Side-chain changes in a minibinder against an archaeal NusB/RsmB/TIM44 domain-containing protein

The target is a NusB/RsmB/TIM44 domain-containing protein from Archaea.

Target sequence: MNDEDLVRILTNAGLAQFGDSLLNFAYSIALTETTGRPRGTKVQDKILADAAARAGLRKRLPRRVGRGDVANSLEALLGHVWLQKMITLEEIVSCLRLESPDHSKNFSILAEVALSKLRKQS

Starting binder sequence: MAIELYRKLMEALQNVLENGEEGFEEFQELVEEILKENPDDPDWRLLFFHMYNLVIKILKRRREKER

The predicted pose of the binder on its target:
Amino acid sequence: MNDEDLVRILTNAGLAQFGDSLLNFAYSIALTETTGRPRGTKVQDKILADAAARAGLRKRLPRRVGRGDVANSLEALLGHVWLQKMITLEEIVSCLRLESPDHSKNFSILAEVALSKLRKQS
Amino acid sequence: MAIELYRKLMEALQNVLENGEEGFEEFQELVEEILKENPDDPDWRLLFFHMYNLVIKILKRRREKER
């Protein structure tokens, strides 16, 4: 996959909407498994944007995007690789189960796994 | 237990991705079963809210591809 294709994925609003739902579900599952009790939650844009930046996604985006666009890029990436069956829901939840209070770190690792899946396809 | 139910929910979502509306019926039955045992639990409700949003988008995408 070339850089132009990656940028198209990262800026795709439809994929970001998919990824938003996917990541909120997967994160809720991971918290439930970690805490041992039902947890329903929504991931904050701040967490996702920081994770996207740590994984190098912000450098692939136009320089004038906002924090919401940076967060959306991670959501779009995960939406794409999941819809293409390059990553399983179990793999996503496994990345988010890590025993770290730094949730951005967990999401950045997930983004790096997703990027690795895309590189192997090319 | 909650972990088993979440694995079943993850499998149901994967089934919707692969098989569409047939997978949705299994998903609905599982959600109803959980809610019967856990009425008015806000954490389950929010988790299902995210899952239903995703399922609806999957089904919409599949219908668009079938044209």
């Amino acid at each position: 996959m070339n850089d132009e294709d990656l940028v198209r994925i990262l800026t795709n609003a439809g994929l970001a909407q998919f990824g938003d739902s996917l990541l909120n579900f997967a994160y809720s599952i991971a918290l439930t498994e970690t805490t041992g009790r039902p947890r329903g939650t929504k991931v904050q844009d701040k967490i996702l944007a920081d994770a996207a930046a740590r994984a190098g996604l912000r450098k692939r985006l136009p320089r004038r995007v906002g924090r919401g666009d940076v967060a959306n890029s991670l959501e779009a990436l995960l939406g794409h690789v999941w819809l293409q069956k390059m990553i399983t829901l179990e793999e996503i939840v496994s990345c988010l189960r890590l025993e770290s209070p730094d949730h951005s770190k967990n999401f950045s690792i997930l983004a790096e796994v997703a990027l690795s899946k895309l590189r192997k396809q090319s | 237990m909650a972990i088993e139910l979440y694995r079943k929910l993850m499998e149901a979502l994967q089934n919707v991705l692969e098989n569409g509306e047939e997978g949705f019926e299994e998903f609905q039955e599982l959600v109803e079963e959980i809610l019967k045992e856990n009425p008015d639990d806000p954490d389950w409700r929010l988790l299902f809210f995210h899952m239903y949003n995703l399922v609806i988008k999957i089904l919409k995408r599949r219908r668009e591809k079938e044209r």

All structures and binding effects described here are computed rather than measured.

The first variant changes the binder by Q14A/L47K. Q14, in helix 1, only grazes target W82, while L47, in helix 3, rests on target F25 and S28. As far as predicted binding goes, the pair is strongly detrimental, and the starting design stays. No reliable pose emerges. A charge against the F25 ring is a plausible cause, though the alanine may contribute.

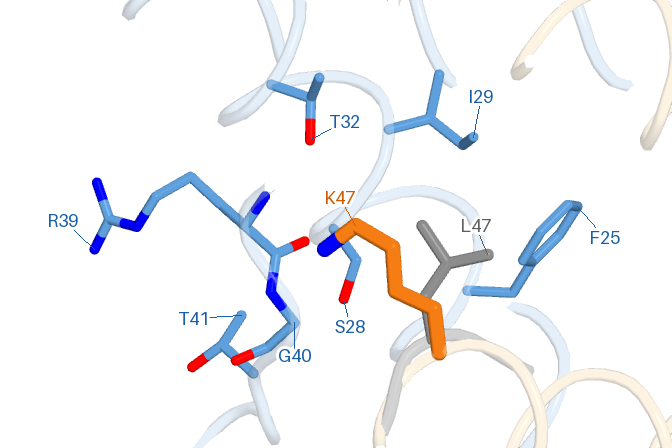
L47K on the earlier design's pose near target F25 and S28, with the old side chain gray, the new one orange and target residues blue. These views use one predicted model apiece and draw its polar contacts as dashes; only those that persist from model to model count as bonds in the text.

I3H alters a helix 1 residue with no steady target contact. Relative to the starting design, it leaves the predicted association essentially unaltered and is not kept. The histidine reaches target E33, but this contact apparently adds little.

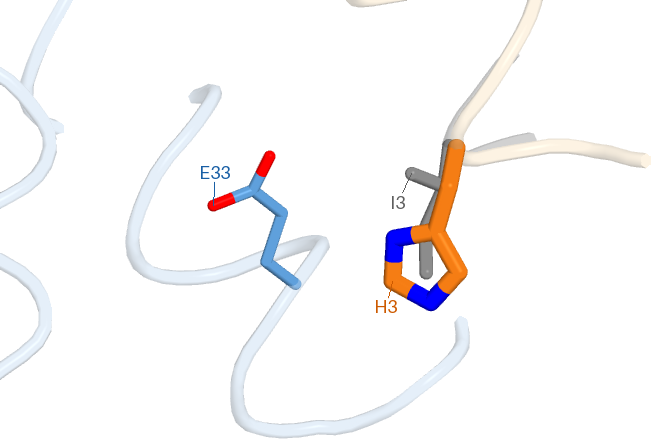
I3H and target E33.

In L9H/D43A, L9 has no consistent partner on the target, whereas D43, in helix 3, lies against target P38 and R39 and hydrogen-bonds to the G40 backbone. This variant will presumably bind far more weakly than the starting design and is dropped. Its pose is uncertain. Alanine cannot make the side-chain hydrogen bond, and histidine might disturb the binder's own packing.

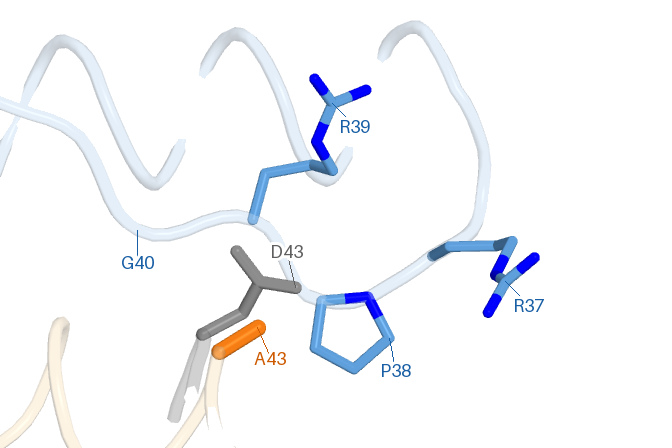
D43A beside target R37, P38, R39 and G40.

R7N/R61W replaces R7, which makes no steady contact, and R61, which leans on target F18 and L83. The modeled complex suggests that the pair loosens binding, so the starting design remains. N7 finds no partner, and W61 touches only L83. The bulky ring may fit poorly, but neither change is tested alone.

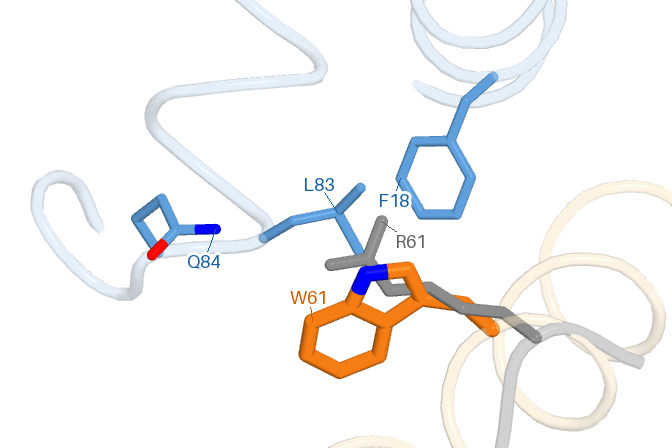
R61W with target F18, L83 and Q84.

L47I/R61I revisits binder L47, on target F25 and S28, and R61, on target F18 and L83. For predicted binding, the combination is highly beneficial and becomes the best design so far. I47 keeps F25 and trades S28 for target R39 and G40, I61 sits on L83, and binder M10 gains target I29 and V93. Compact hydrophobic side chains may seat the helices better, although the credit cannot be divided.

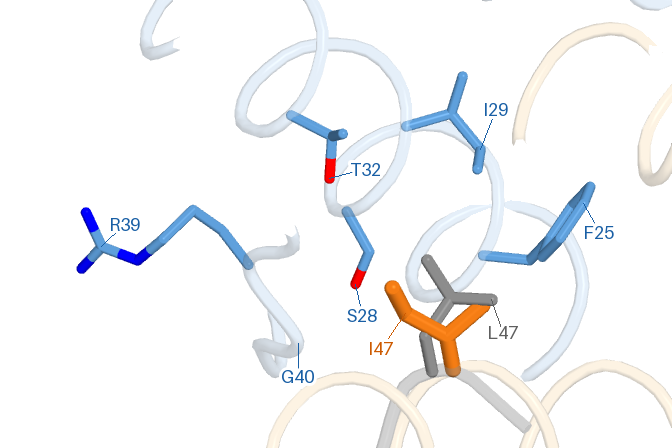
L47I among target F25, S28, R39 and G40.

Y6W/M51V changes Y6, which now covers target I29, T32 and E33, and M51, which meets target F25. Relative to the best design so far, it greatly strengthens the predicted association and is carried forward. W6 extends to target G36, and V51 retains F25. Binder L9 also reaches F25, and R7 forms a salt bridge with target E33. Helix 1 may settle closer, through either change or both.

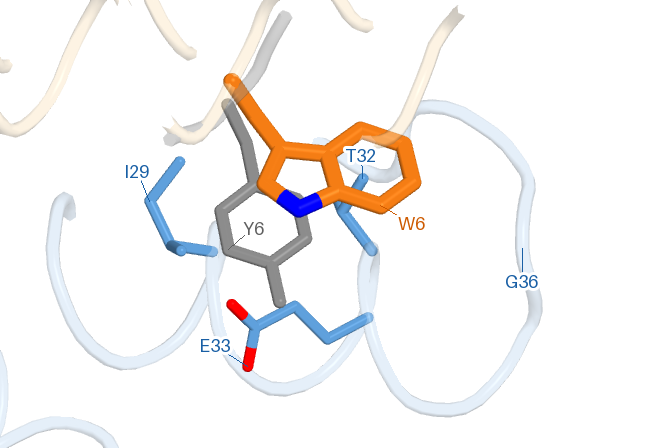
Y6W with target I29, T32, E33 and G36.

M10Y/L13F alters two helix 1 residues: M10 touches target F25, I29, L89 and V93, and L13 touches target F25 and W82. The variant is expected to bind much more weakly than the best design so far and is set aside. Y10 hydrogen-bonds to target E90 but loses F25 and V93, F13 adds L89, and binder L9 leaves F25. Two rings probably crowd this hydrophobic patch.

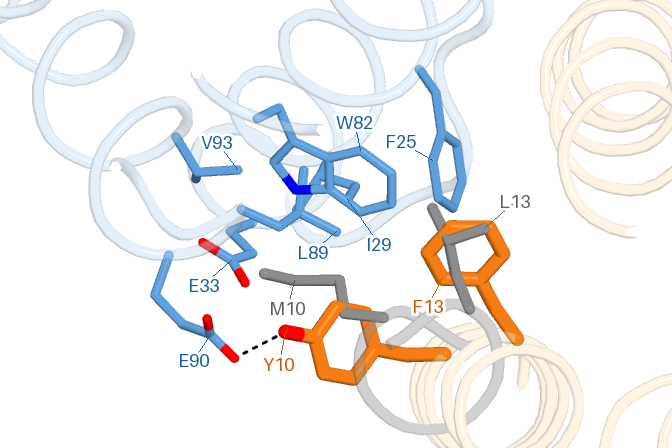
M10Y/L13F near target F25, I29, W82, L89, E90 and V93.

W6I acts alone on the tryptophan spanning target I29, T32, E33 and G36. The model suggests that it tightens binding, and it becomes the best design so far. I6 holds just I29 and T32, while binder A2 reaches target R37 and I3 takes over E33 and G36. The smaller side chain seems to let the start of the helix approach the target.

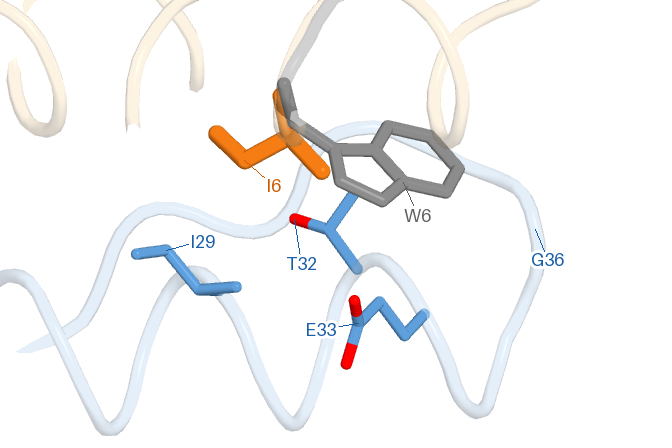
W6I with target I29, T32, E33 and G36.

I3R/L54K replaces I3, on target E33 and G36, and L54, which in helix 3 nestles among target F18, S21, L22 and F25. In terms of predicted binding, the pair is detrimental and is not adopted. R3 adds a hydrogen bond to the E33 backbone, but K54 touches only target Q17 and S21. Giving up the hydrophobic contacts at 54 is the likelier cost.

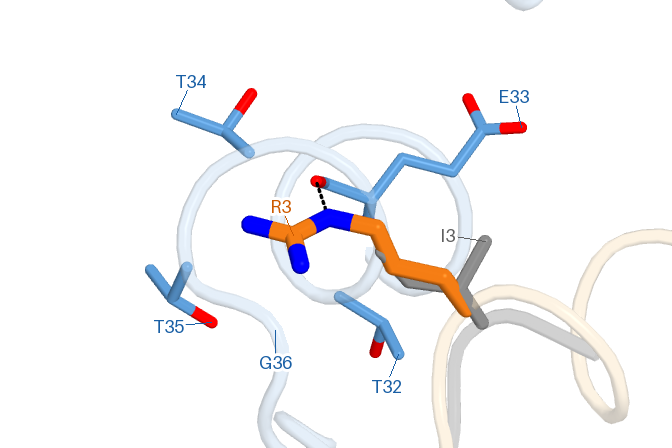
I3R beside target residues T32 to G36.

L9E changes a leucine that now lies on target F25. Against the best design so far, it weakens the predicted association and is discarded. The glutamate hardly reaches the ring. This position appears to need a nonpolar side chain, for target contact or for the binder's own fold.

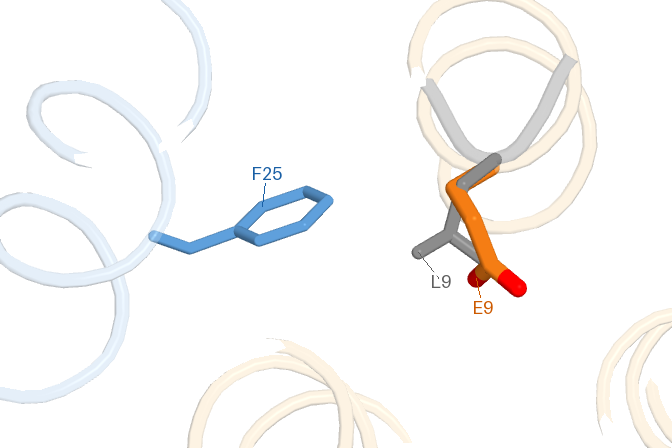
L9E and target F25.

E18N replaces the helix 1 glutamate that forms a salt bridge with target K85. The variant will presumably bind on par with the best design so far, which stays. Asparagine hydrogen-bonds to the same lysine, so a neutral polar partner seems sufficient.

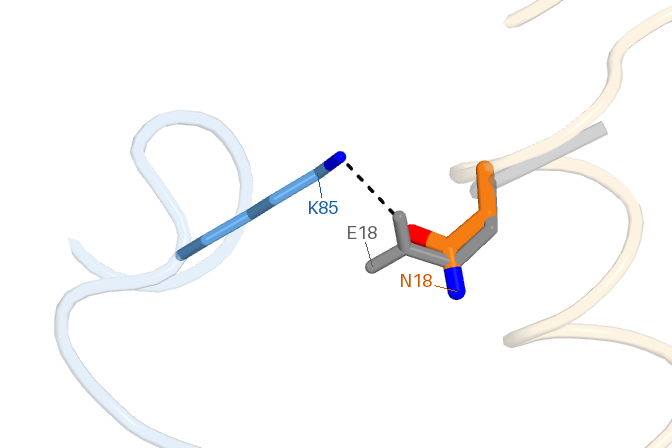
E18N and target K85.

D43L/I61M alters D43, which engages target P38, R39 and G40, and I61, on target L83. The modeled complex points to looser binding, and the pair is not kept. L43 stays on the loop but hydrogen-bonds to G40 through its backbone, M61 adds target F18, and the salt bridge from binder E18 disappears. Losing the aspartate's polar group or the isoleucine's rigidity could be responsible.

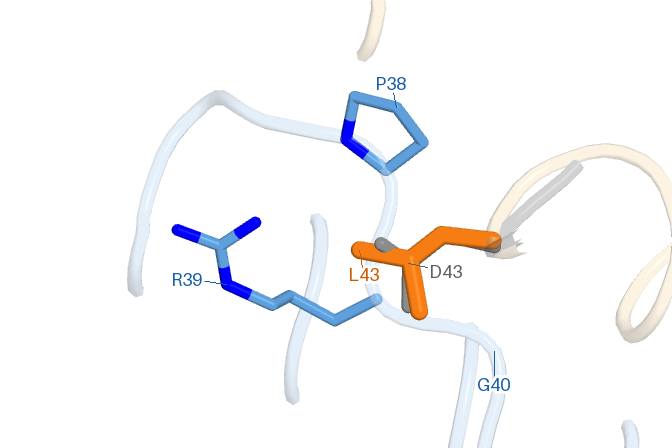
D43L against target P38, R39 and G40.

H50D changes a helix 3 histidine that lies on target N24 and F25 and hydrogen-bonds to the T41 backbone. As far as predicted binding goes, it is neutral and is not adopted. D50 touches target S21 and N24, and binder N53 gains a hydrogen bond to S21, perhaps offsetting the lost F25 and T41 contacts.

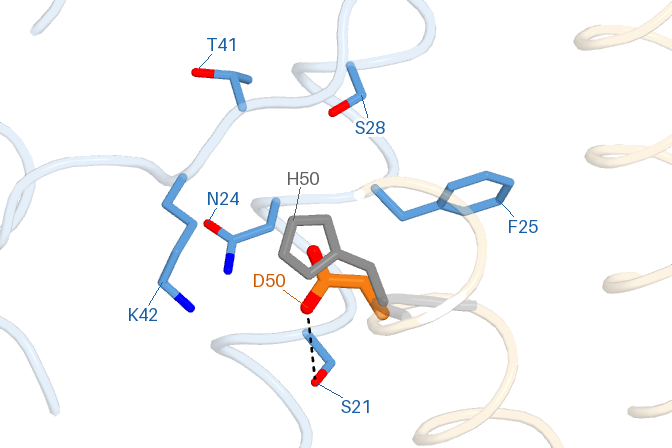
H50D near target S21, N24, F25 and T41.

M1S/R7K replaces M1, which has no steady contact, and R7, which pairs with target E33 but also lies near the like charge of target R97. The predicted association is about the same, and the best design so far stands. S1 remains free, and K7 only brushes E33. The salt bridge may be worth little with a repulsive neighbor nearby.

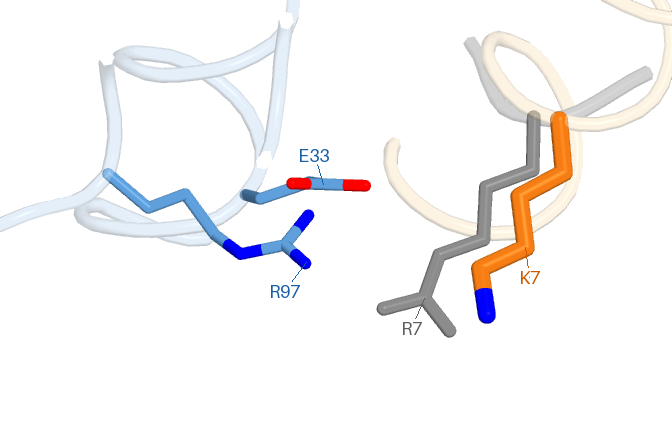
R7K with target E33 and R97.

L9R/L46V alters L9, on target F25, and L46, which in helix 3 covers target G40 and T41. This variant is expected to bind far more weakly than the best design so far and is dropped. R9 has no steady contact, V46 keeps only G40, and the start of helix 1 shifts its contacts. A charge at 9 is probably unwelcome, as with L9E, and the shorter valine may add to the loss.

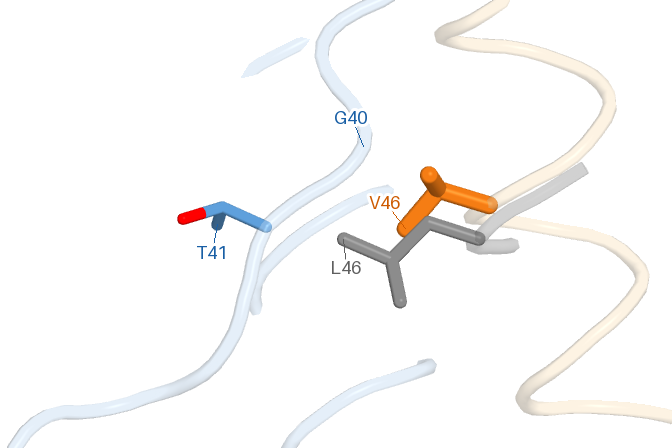
L46V beside target G40 and T41.

R7Q/L17F changes R7, the partner of target E33, and L17, which in helix 1 meets target W82 and K85. The model suggests no real change in binding, and neither is kept. Q7 scarcely touches E33, while F17 adds target L83. Position 17 apparently has room for a ring, with no evident reward.

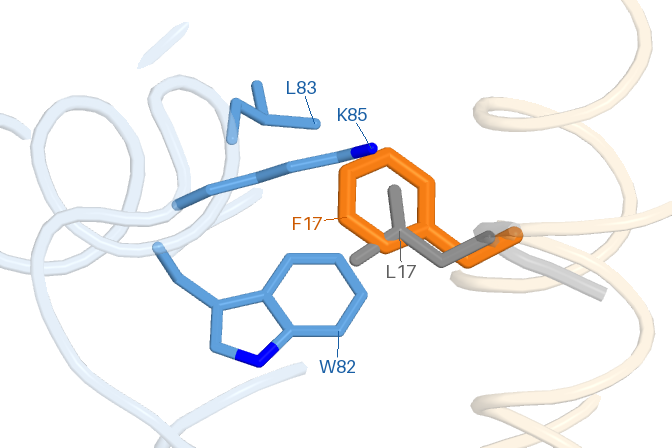
L17F with target W82, L83 and K85.

R7A/I47L removes the arginine paired with target E33 and reverts I47, which touches target F25, R39 and G40. For predicted binding, the pair is neutral and is not carried forward. A7 has no steady contact, and L47 rests on target F25, S28 and R39. Either isomer seems to serve at 47, hinting that R61I mattered in the earlier gain, though the background differs.

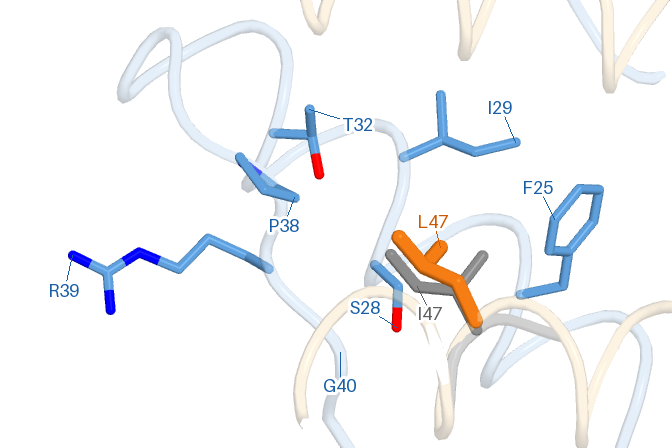
I47L among target F25, S28, R39 and G40.

D43E/L54F enlarges D43, on the target loop from P38 to G40, and L54, among target F18, S21, L22 and F25. Relative to the best design so far, it sharply weakens the predicted association and is discarded. E43 preserves the loop contacts and F54 adds target W82, but binder L13 loses W82, and L17 and E18 lose target K85. The ring may push helix 1 away, although the longer acid could also contribute.

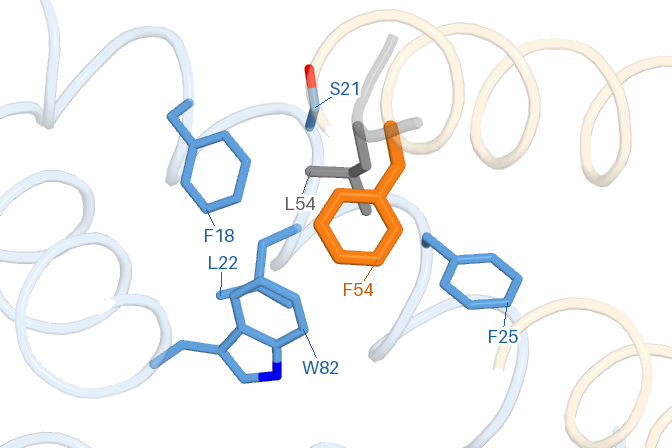
L54F with target F18, S21, L22, F25 and W82.

The best design overall carries Y6I/L47I/M51V/R61I and is predicted to bind far better than the start, with a confidently modeled interface.

Final binder sequence: MAIELIRKLMEALQNVLENGEEGFEEFQELVEEILKENPDDPDWRLIFFHVYNLVIKILKIRREKER

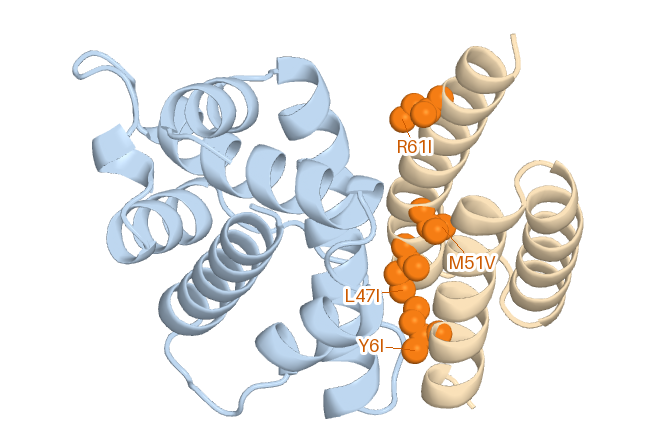
The final complex, with the target pale blue, the binder pale orange and side chains that differ from the start as orange spheres.

The predictions favor medium-sized nonpolar side chains on helices 1 and 3. Binder L9, L13, I47, V51 and L54 surround target F25, I6 and M10 cover target I29, L13, L17 and I58 meet target W82, and I61 sits on target L83. Isoleucine is preferred to tryptophan at 6. Against the target loop from P38 to T41, the favored designs retain binder D43, with its hydrogen bond to G40, and L46. Binder positions 7, 17, 18 and 50 tolerate the substitutions tried in the optimized design, and its salt bridges appear dispensable. The predictions argue against a charge at binder position 9 and, on evidence from paired changes only, against lysine at 47 or 54, aromatic rings at 10 and 13 together or at 54 or 61, and replacement of D43.